The target is a small DUF1902 domain-containing protein from Hyphomicrobiales bacteria. The site is mostly a helical stretch, where acidic and basic side chains alternate with greasy patches, flanked by strand and loop residues.

Target sequence: MSEKLRVICYQDHGVWLAQALEHDICVQADSLDDLYGRLEVAVRLESESGGLDNIAPAPAHFQRMWDKKAGSYTPMSANSDHYEMALAA

The starting binder is an antibody Fv: VH: EVKLVESGGGLVKPGGSLKLSCAASGFTLSSYNMSWVRQTADKRLEWVASIFSDGFIVYSGSVKGRFTISRDIARNILYLQMSSLRSEDTAMYYCARRISGDDDKEYWGQGTLVTVSA VL: DVVVTQTPLSLPVSLGDQASISCRSSQSALTAFGINLLEWYLQKPGQSPKLLIYKASNRASGVPDRFSGSGSGTDFTLKISRVEAEDLGVYYCFQNRLDLSTFGGGTKLEIK

The two are predicted to dock like this:
């Protein structure tokens, strides 16, 4: 059983963004294929340098975005997605 | 016509430095993800470093801290600055224009040979 | 640390035979976004590598349909339905995993 990190992915003006929830880590890329790898590296580097426990959760707005995507709501963003990312090495 | 031409390889002693160039033509280098890949004499391939179109840079663990990838956008040249060279860095070095987005075409140069020997 | 293992190391065939090459990775190539970042390359003698397959199963532009890739996660296969002389060379799989990106050790396709 692996630990997981909840991630919201969305597109803003043609740029992909990925925002983790449990730790305030955000990356961007020009493509979705590149986005996952960049988040994985960012999470690994933060884990190695000081540990993730020192990084506060994402702003509450992102938790509300996660909750609203799971329930009934009219999305204001065109391409928000909810993902889980393993925290394996 | 897309073309990549590596140069700058040669014989160097351990601990030495060498700078490789990759001259790109037929496309704008900064619009693509670019990589250096090396091939040792036993034909094994190893990815070395990448610079993404947006300037994001990543290195393999085997070269991190010793090699620097960069580009001169005005001259359309990709570079690999190699320092603290070791015998295991001996290889044919290729530059590549990686697939990305809507483009499924990938291009590699002919390679330039780097030999690290006492 | 990612280890990518190809089998077999050498694959002798007759022209017209089917060929099958296996690639196994110590870590899954399937991203949280549902994409297998696994590529296949052919290097012919005296040439640089050329991309055949990306995202496990997509043929690159200009690659004949006798080449097919399959698999997901940690196990992947490249098949050549009818080997032609131009297909001879060394095949590599590659896991695109940013700073952990790793090539397999190679499989030499050669005529009996």
């Amino acid at each position: 059983m692996s630990e997981k990190l909840r991630v919201i992915c969305y597109q803003d003006h043609g740029v992909w963004l990925a925002q983790a929830l449990e730790h305030d880590i955000c990356v961007q890329a020009d493509s979705l294929d590149d986005l996952y790898g960049r988040l994985e590296v960012a999470v690994r580097l933060e884990s190695e340098s000081g540990g993730l426990d020192n990084i506060a959760p994402a702003p509450a707005h992102f938790q509300r975005m996660w909750d609203k995507k799971a329930g009934s709501y009219t999305p204001m963003s065109a391409n928000s997605d909810h993902y889980e990312m393993a925290l394996a090495a | 016509e897309v073309k990549l031409v590596e140069s700058g390889g040669g014989l160097v002693k351990p601990g030495g430095s060498l700078k490789l160039s990759c001259a790109a033509s037929g496309f704008t280098l900064s619009s693509y993800n670019m990589s250096w890949v090396r091939q040792t004499a036993d034909k094994r391939l190893e990815w070395v470093a990448s610079i993404f179109s947006d300037g994001f840079i990543v290195y393999s663990g085997s070269v991190k801290g010793r090699f620097t990838i960069s580009r001169d956008i005005a001259r359309n040249i990709l570079y690999l600055q190699m320092s603290s060279l070791r015998s295991e860095d001996t290889a044919m070095y290729y530059c590549a224009r990686r697939i990305s987005g809507d483009d499924d075409k990938e291009y590699w140069g002919q390679g330039t040979l780097v030999t690290v020997s006492a | 640390d990612v280890v990518v293992t190809q089998t077999p190391l050498s694959l002798p065939v007759s022209l017209g035979d089917q060929a099958s090459i296996s690639c196994r990775s110590s870590q899954s190539a399937l991203t949280a976004f549902g994409i297998n970042l696994l590529e296949w390359y052919l290097q012919k003698p005296g040439q640089s590598p050329k991309l055949l397959i990306y995202k496990a199963s997509n043929r690159a532009s200009g690659v004949p349909d006798r080449f097919s890739g399959s698999g997901s996660g940690t196990d992947f296969t490249l098949k050549i339905s009818r080997v032609e002389a131009e297909d001879l060379g060394v095949y590599y799989c590659f896991q695109n995993r940013l700073d952990l990106s790793t090539f397999g050790g190679g499989t030499k396709l050669e005529i009996k």

Structures and outcomes are all computed, so every effect on binding reflects a model's judgment of the predicted interface, not a measurement. Numbering is sequential along each chain. Binder residues and mutations carry VH or VL, and unlabelled residues are the target's.

At the start, VH sits around D30, D34 and R38. CDR-L1 rests on Y36, with VL F33 also reaching C9, L32, L35 and Y83, while CDR-L3 follows the helix from G37 to R44.

What happens with VH D54I and VL I35V/L98M? VH D54, in CDR-H2, forms a salt bridge with R38, VL I35 grazes D33, and VL L98 lies against G37, R38 and V41. Computed binding goes down, and the model cannot place the variant reliably. Losing the salt bridge is a plausible cause, but the three mutations cannot be separated here.

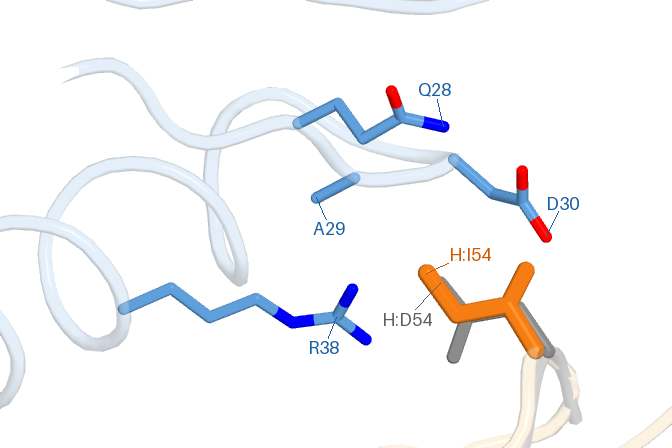
VH D54I laid onto the earlier pose near D30 and R38, with the old side chain gray, the new one orange and target residues blue. Each close-up shows one of several predicted models, with close polar atoms joined by dashes; the text counts only contacts that most of the models share.

How does VH F56Y with VL R97F/L98M fare? VH F56 leans on R38, VL R97 pairs with E40, and VL L98 covers G37, R38 and V41. The result is a predicted gain, and this variant becomes the current lead. The tyrosine and methionine keep their predecessors' partners, while the phenylalanine only brushes E40. The contacts do not explain the gain.

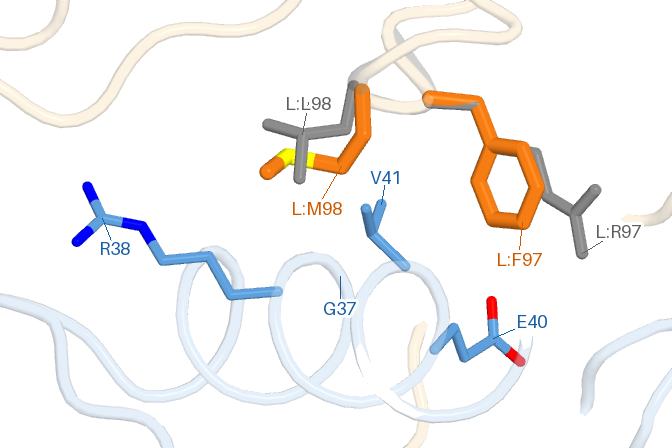
VL R97F/L98M beside G37, R38, E40 and V41, with the old binder laid onto the new pose.

What about VL L100D, at a CDR-L3 position with no steady hold on the target? It comes out behind in the prediction. The aspartate finds no lasting partner either, and although VL F33 picks up L35, nothing in the contacts accounts for the loss.

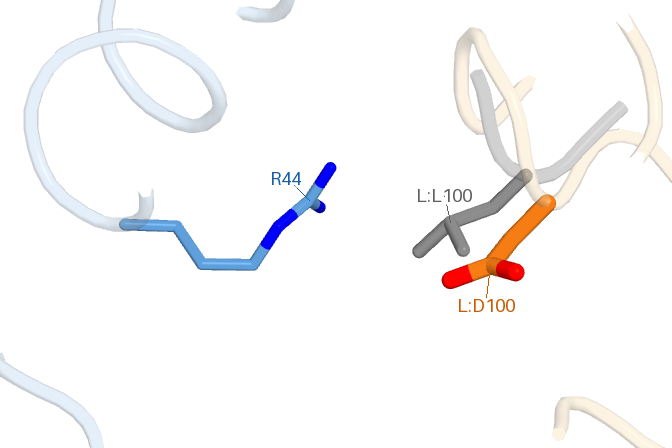
VL L100D and the target's R44.

Next door, VL D99 forms a salt bridge with R44, so what does VL D99H do? It is predicted to be deleterious. The histidine has no stable contact, the pose shifts, and CDR-L1 loses contacts with Y36 and L32. The charge pair probably helps hold the whole light chain in position.

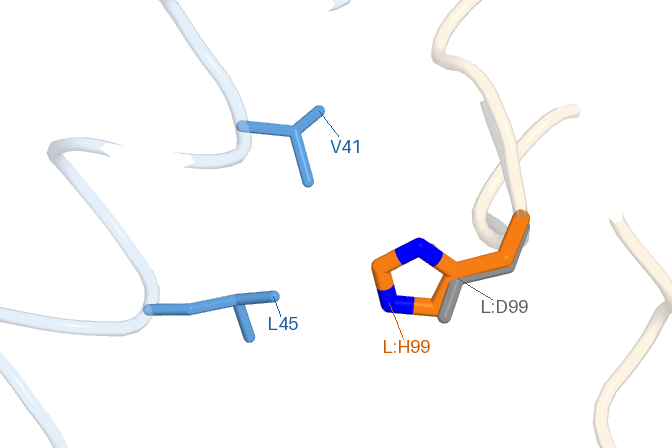
VL D99H near V41 and L45, with the old binder laid onto the new pose.

Where does VH F52S with VL F97W/D99N lead? VH F52 rests against D34 and R38, VL F97 skims E40, and VL D99 pairs with R44. This is a large predicted loss, with no dependable pose. Removing both an aromatic contact and a salt bridge could explain it, though no one mutation can be blamed.

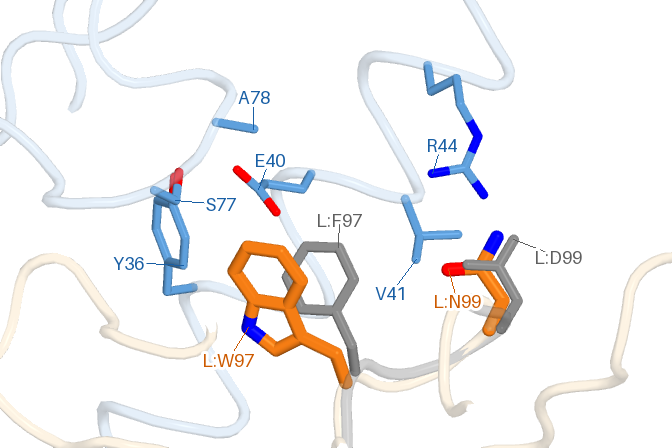
VL F97W/D99N laid onto the earlier pose near Y36, E40, V41 and R44.

VH D54 pairs with R38 but also sits near the like-charged D30. What is the net effect of VH D54A? Computed binding drops sharply, and the model again fails to settle on a pose. The attraction to R38 apparently outweighs any repulsion from D30, which also fits the earlier variant carrying isoleucine here.

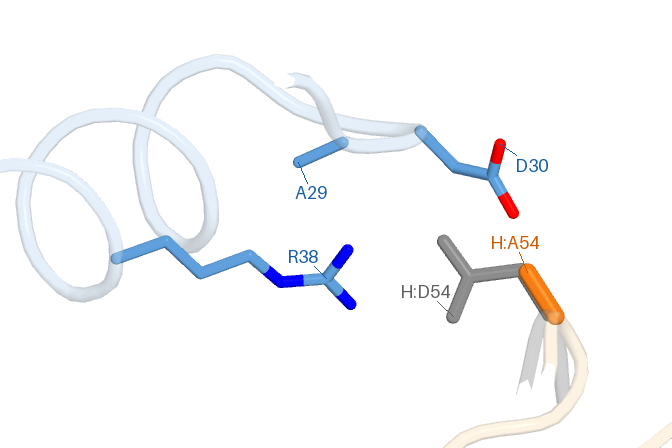
VH D54A laid onto the earlier pose beside A29, D30 and R38.

What does VL A32L do, where the alanine touches Y36 and P75? It is predicted to be neutral, so the alanine stays. Leucine keeps both partners and adds Y73, which suggests there is room here but little reward for filling it.

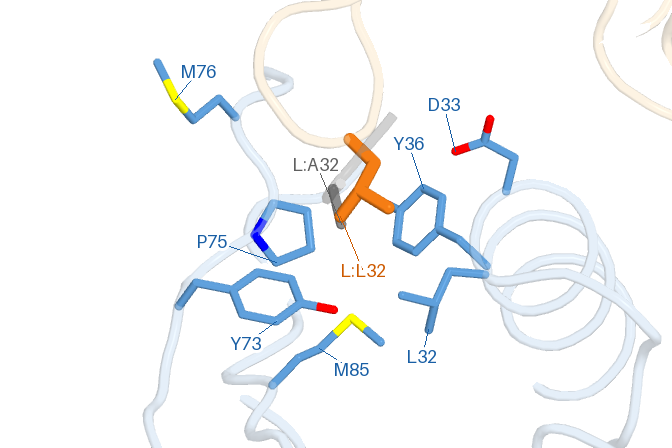
VL A32L among Y36, Y73, P75 and neighboring target residues.

And VL S28P, at a CDR-L1 serine that only just reaches M76? The variant is a much poorer predicted binder and has no reliable pose. Proline restricts the backbone and lacks an amide hydrogen, so it may distort the loop that presents VL F33.

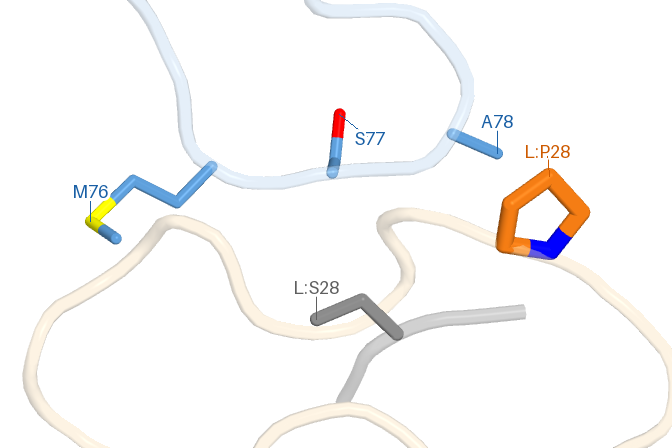
VL S28P laid onto the earlier pose near M76, S77 and A78.

VL F97 makes only glancing contact with E40. What follows from VL F97R, a return to the starting residue? Computed binding goes up, making this the current lead. The salt bridge to E40 returns and likely drives the gain, even though VH F52 loses touch with R38. The earlier improvement therefore seems to have come from VH F56Y, VL L98M or both.

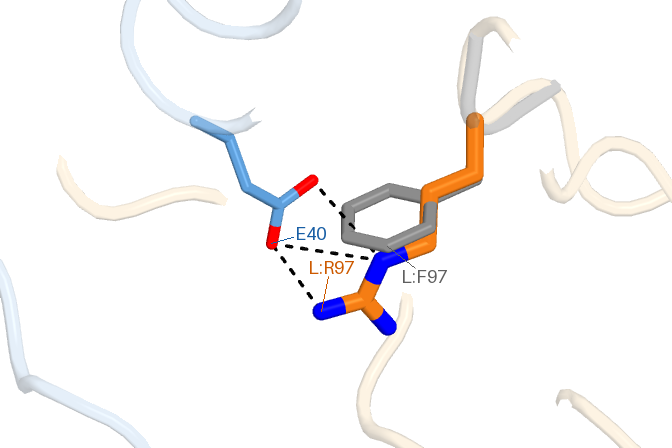
VL F97R beside E40, with the old binder laid onto the new pose.

How about VL I35N, where the CDR-L1 isoleucine hardly meets D33? It comes out far ahead in the prediction and takes over as the current lead. The asparagine sits against D33 and hydrogen bonds to it, VL T31 adds another hydrogen bond, and VL L37 closes in. An amide can donate hydrogen bonds to a carboxylate as isoleucine cannot, and this one seems to draw the surrounding loop onto D33.

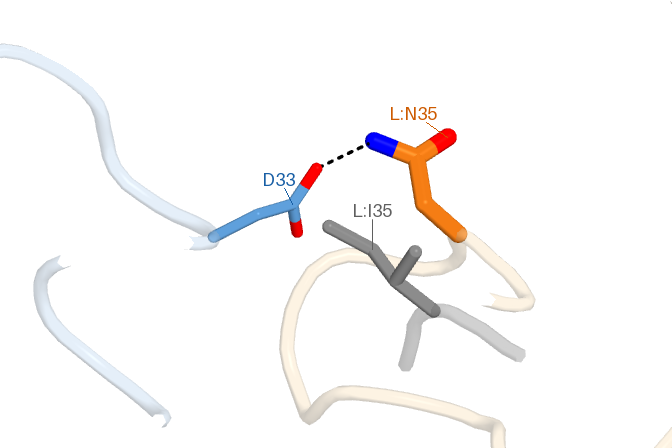
VL I35N next to D33.

What comes of VH Y56F with VL N35I/R97L? The old residues respectively lie against R38, hydrogen bond to D33 and pair with E40. Computed binding falls steeply. The phenylalanine still meets R38 and the isoleucine touches D33, but both hydrogen bonds to D33 disappear, the leucine has no steady partner, and VL L100 loses a contact with R44. The two VL mutations remove interactions that the preceding variants favored, so the loss says little about the tyrosine.

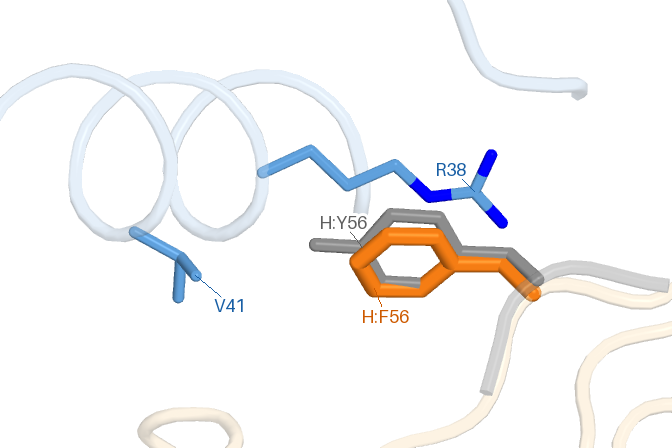
VH Y56F beside R38 and V41.

VL L37 lies against D33, so how does VL L37E play out? It is a predicted loss. The glutamate puts a negative charge beside D33, and repulsion is the likely cost. VL A32 also trades Y83 for M85.

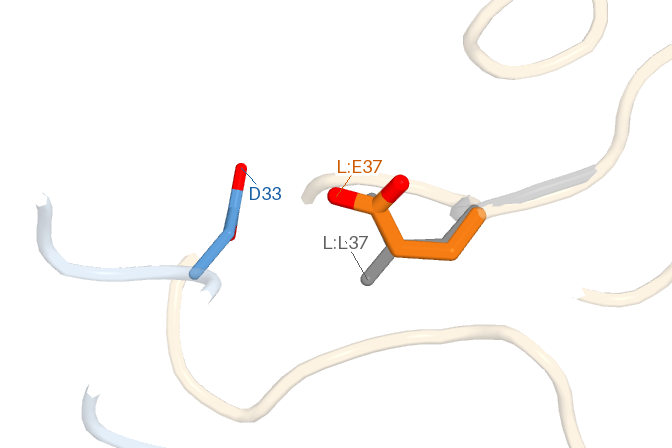
VL L37E beside D33, with the old binder laid onto the new pose.

What about VL K55R in CDR-L2, where the lysine now makes only fleeting contact with D33? This is a poorer predicted binder. Arginine does form a salt bridge with D33, but the hydrogen bond from VL T31 is lost. The bulkier group may disturb the arrangement already built around that aspartate.

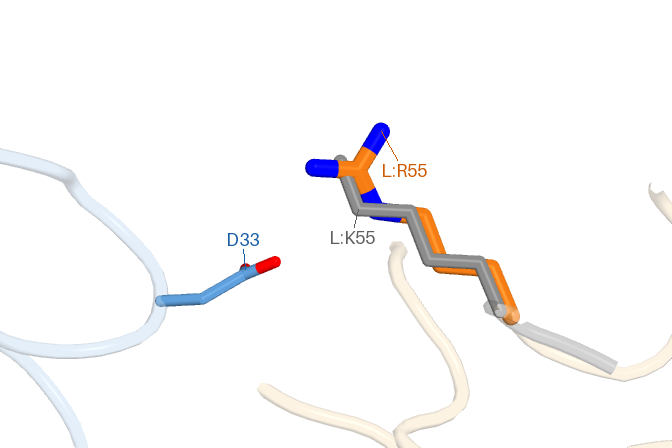
VL K55R and the target's D33.

How does CDR-L1 respond to VL A32Y/F33W/L37I? The alanine touches Y36 and Y83, the phenylalanine those two plus C9 and L32, and the leucine D33. The combination is predicted to be strongly deleterious. Yet each position keeps its partners, and the tryptophan adds a hydrogen bond to D81. The contacts offer no explanation, though two enlarged neighbors might strain the fit.

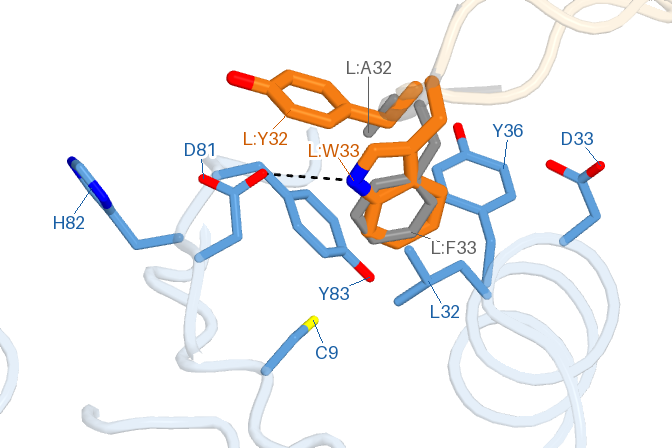
VL A32Y/F33W amid C9, L32, Y36, D81 and Y83.

What does VH F52E do, replacing a ring that rests on D34? Computed binding goes down. The glutamate gains a salt bridge with R38 but sits close to the negative D34, while VL T31 loses its hydrogen bond and VL A32 and VL F33 both leave Y83. Repulsion and lost packing probably outweigh the new charge pair.

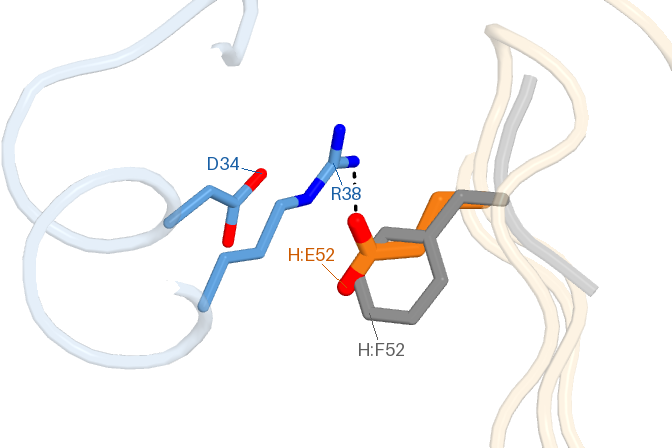
VH F52E with D34 and R38.

The best design overall carries VH F56Y and VL I35N/L98M. It is a far better predicted binder than the start, with a moderately confident modelled interface.

Final sequence: VH: EVKLVESGGGLVKPGGSLKLSCAASGFTLSSYNMSWVRQTADKRLEWVASIFSDGYIVYSGSVKGRFTISRDIARNILYLQMSSLRSEDTAMYYCARRISGDDDKEYWGQGTLVTVSA VL: DVVVTQTPLSLPVSLGDQASISCRSSQSALTAFGNNLLEWYLQKPGQSPKLLIYKASNRASGVPDRFSGSGSGTDFTLKISRVEAEDLGVYYCFQNRMDLSTFGGGTKLEIK

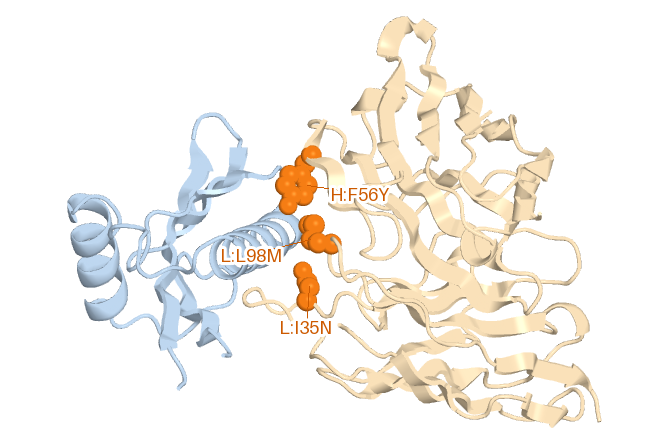
The whole final complex, with the target pale blue, the binder pale orange and side chains that differ from the start as orange spheres.

The predictions favor a binder that answers the helix's charges with aspartate at VH 54 for R38, arginine at VL 97 for E40 and aspartate at VL 99 for R44. Around D33, they favor neutral hydrogen bond donors, VL N35 and VL T31, backed by VL L37. Packing comes from VH F52 on D34, VL F33 on the patch around Y36, and the jointly introduced VH Y56 and VL M98 near R38.

The predictions argue against removing those salt bridges, or putting acids at VL 37, VL 100 or VH 52. They also disfavor proline at VL 28, arginine at VL 55 and the bulky CDR-L1 combination, although leucine alone at VL 32 is tolerated.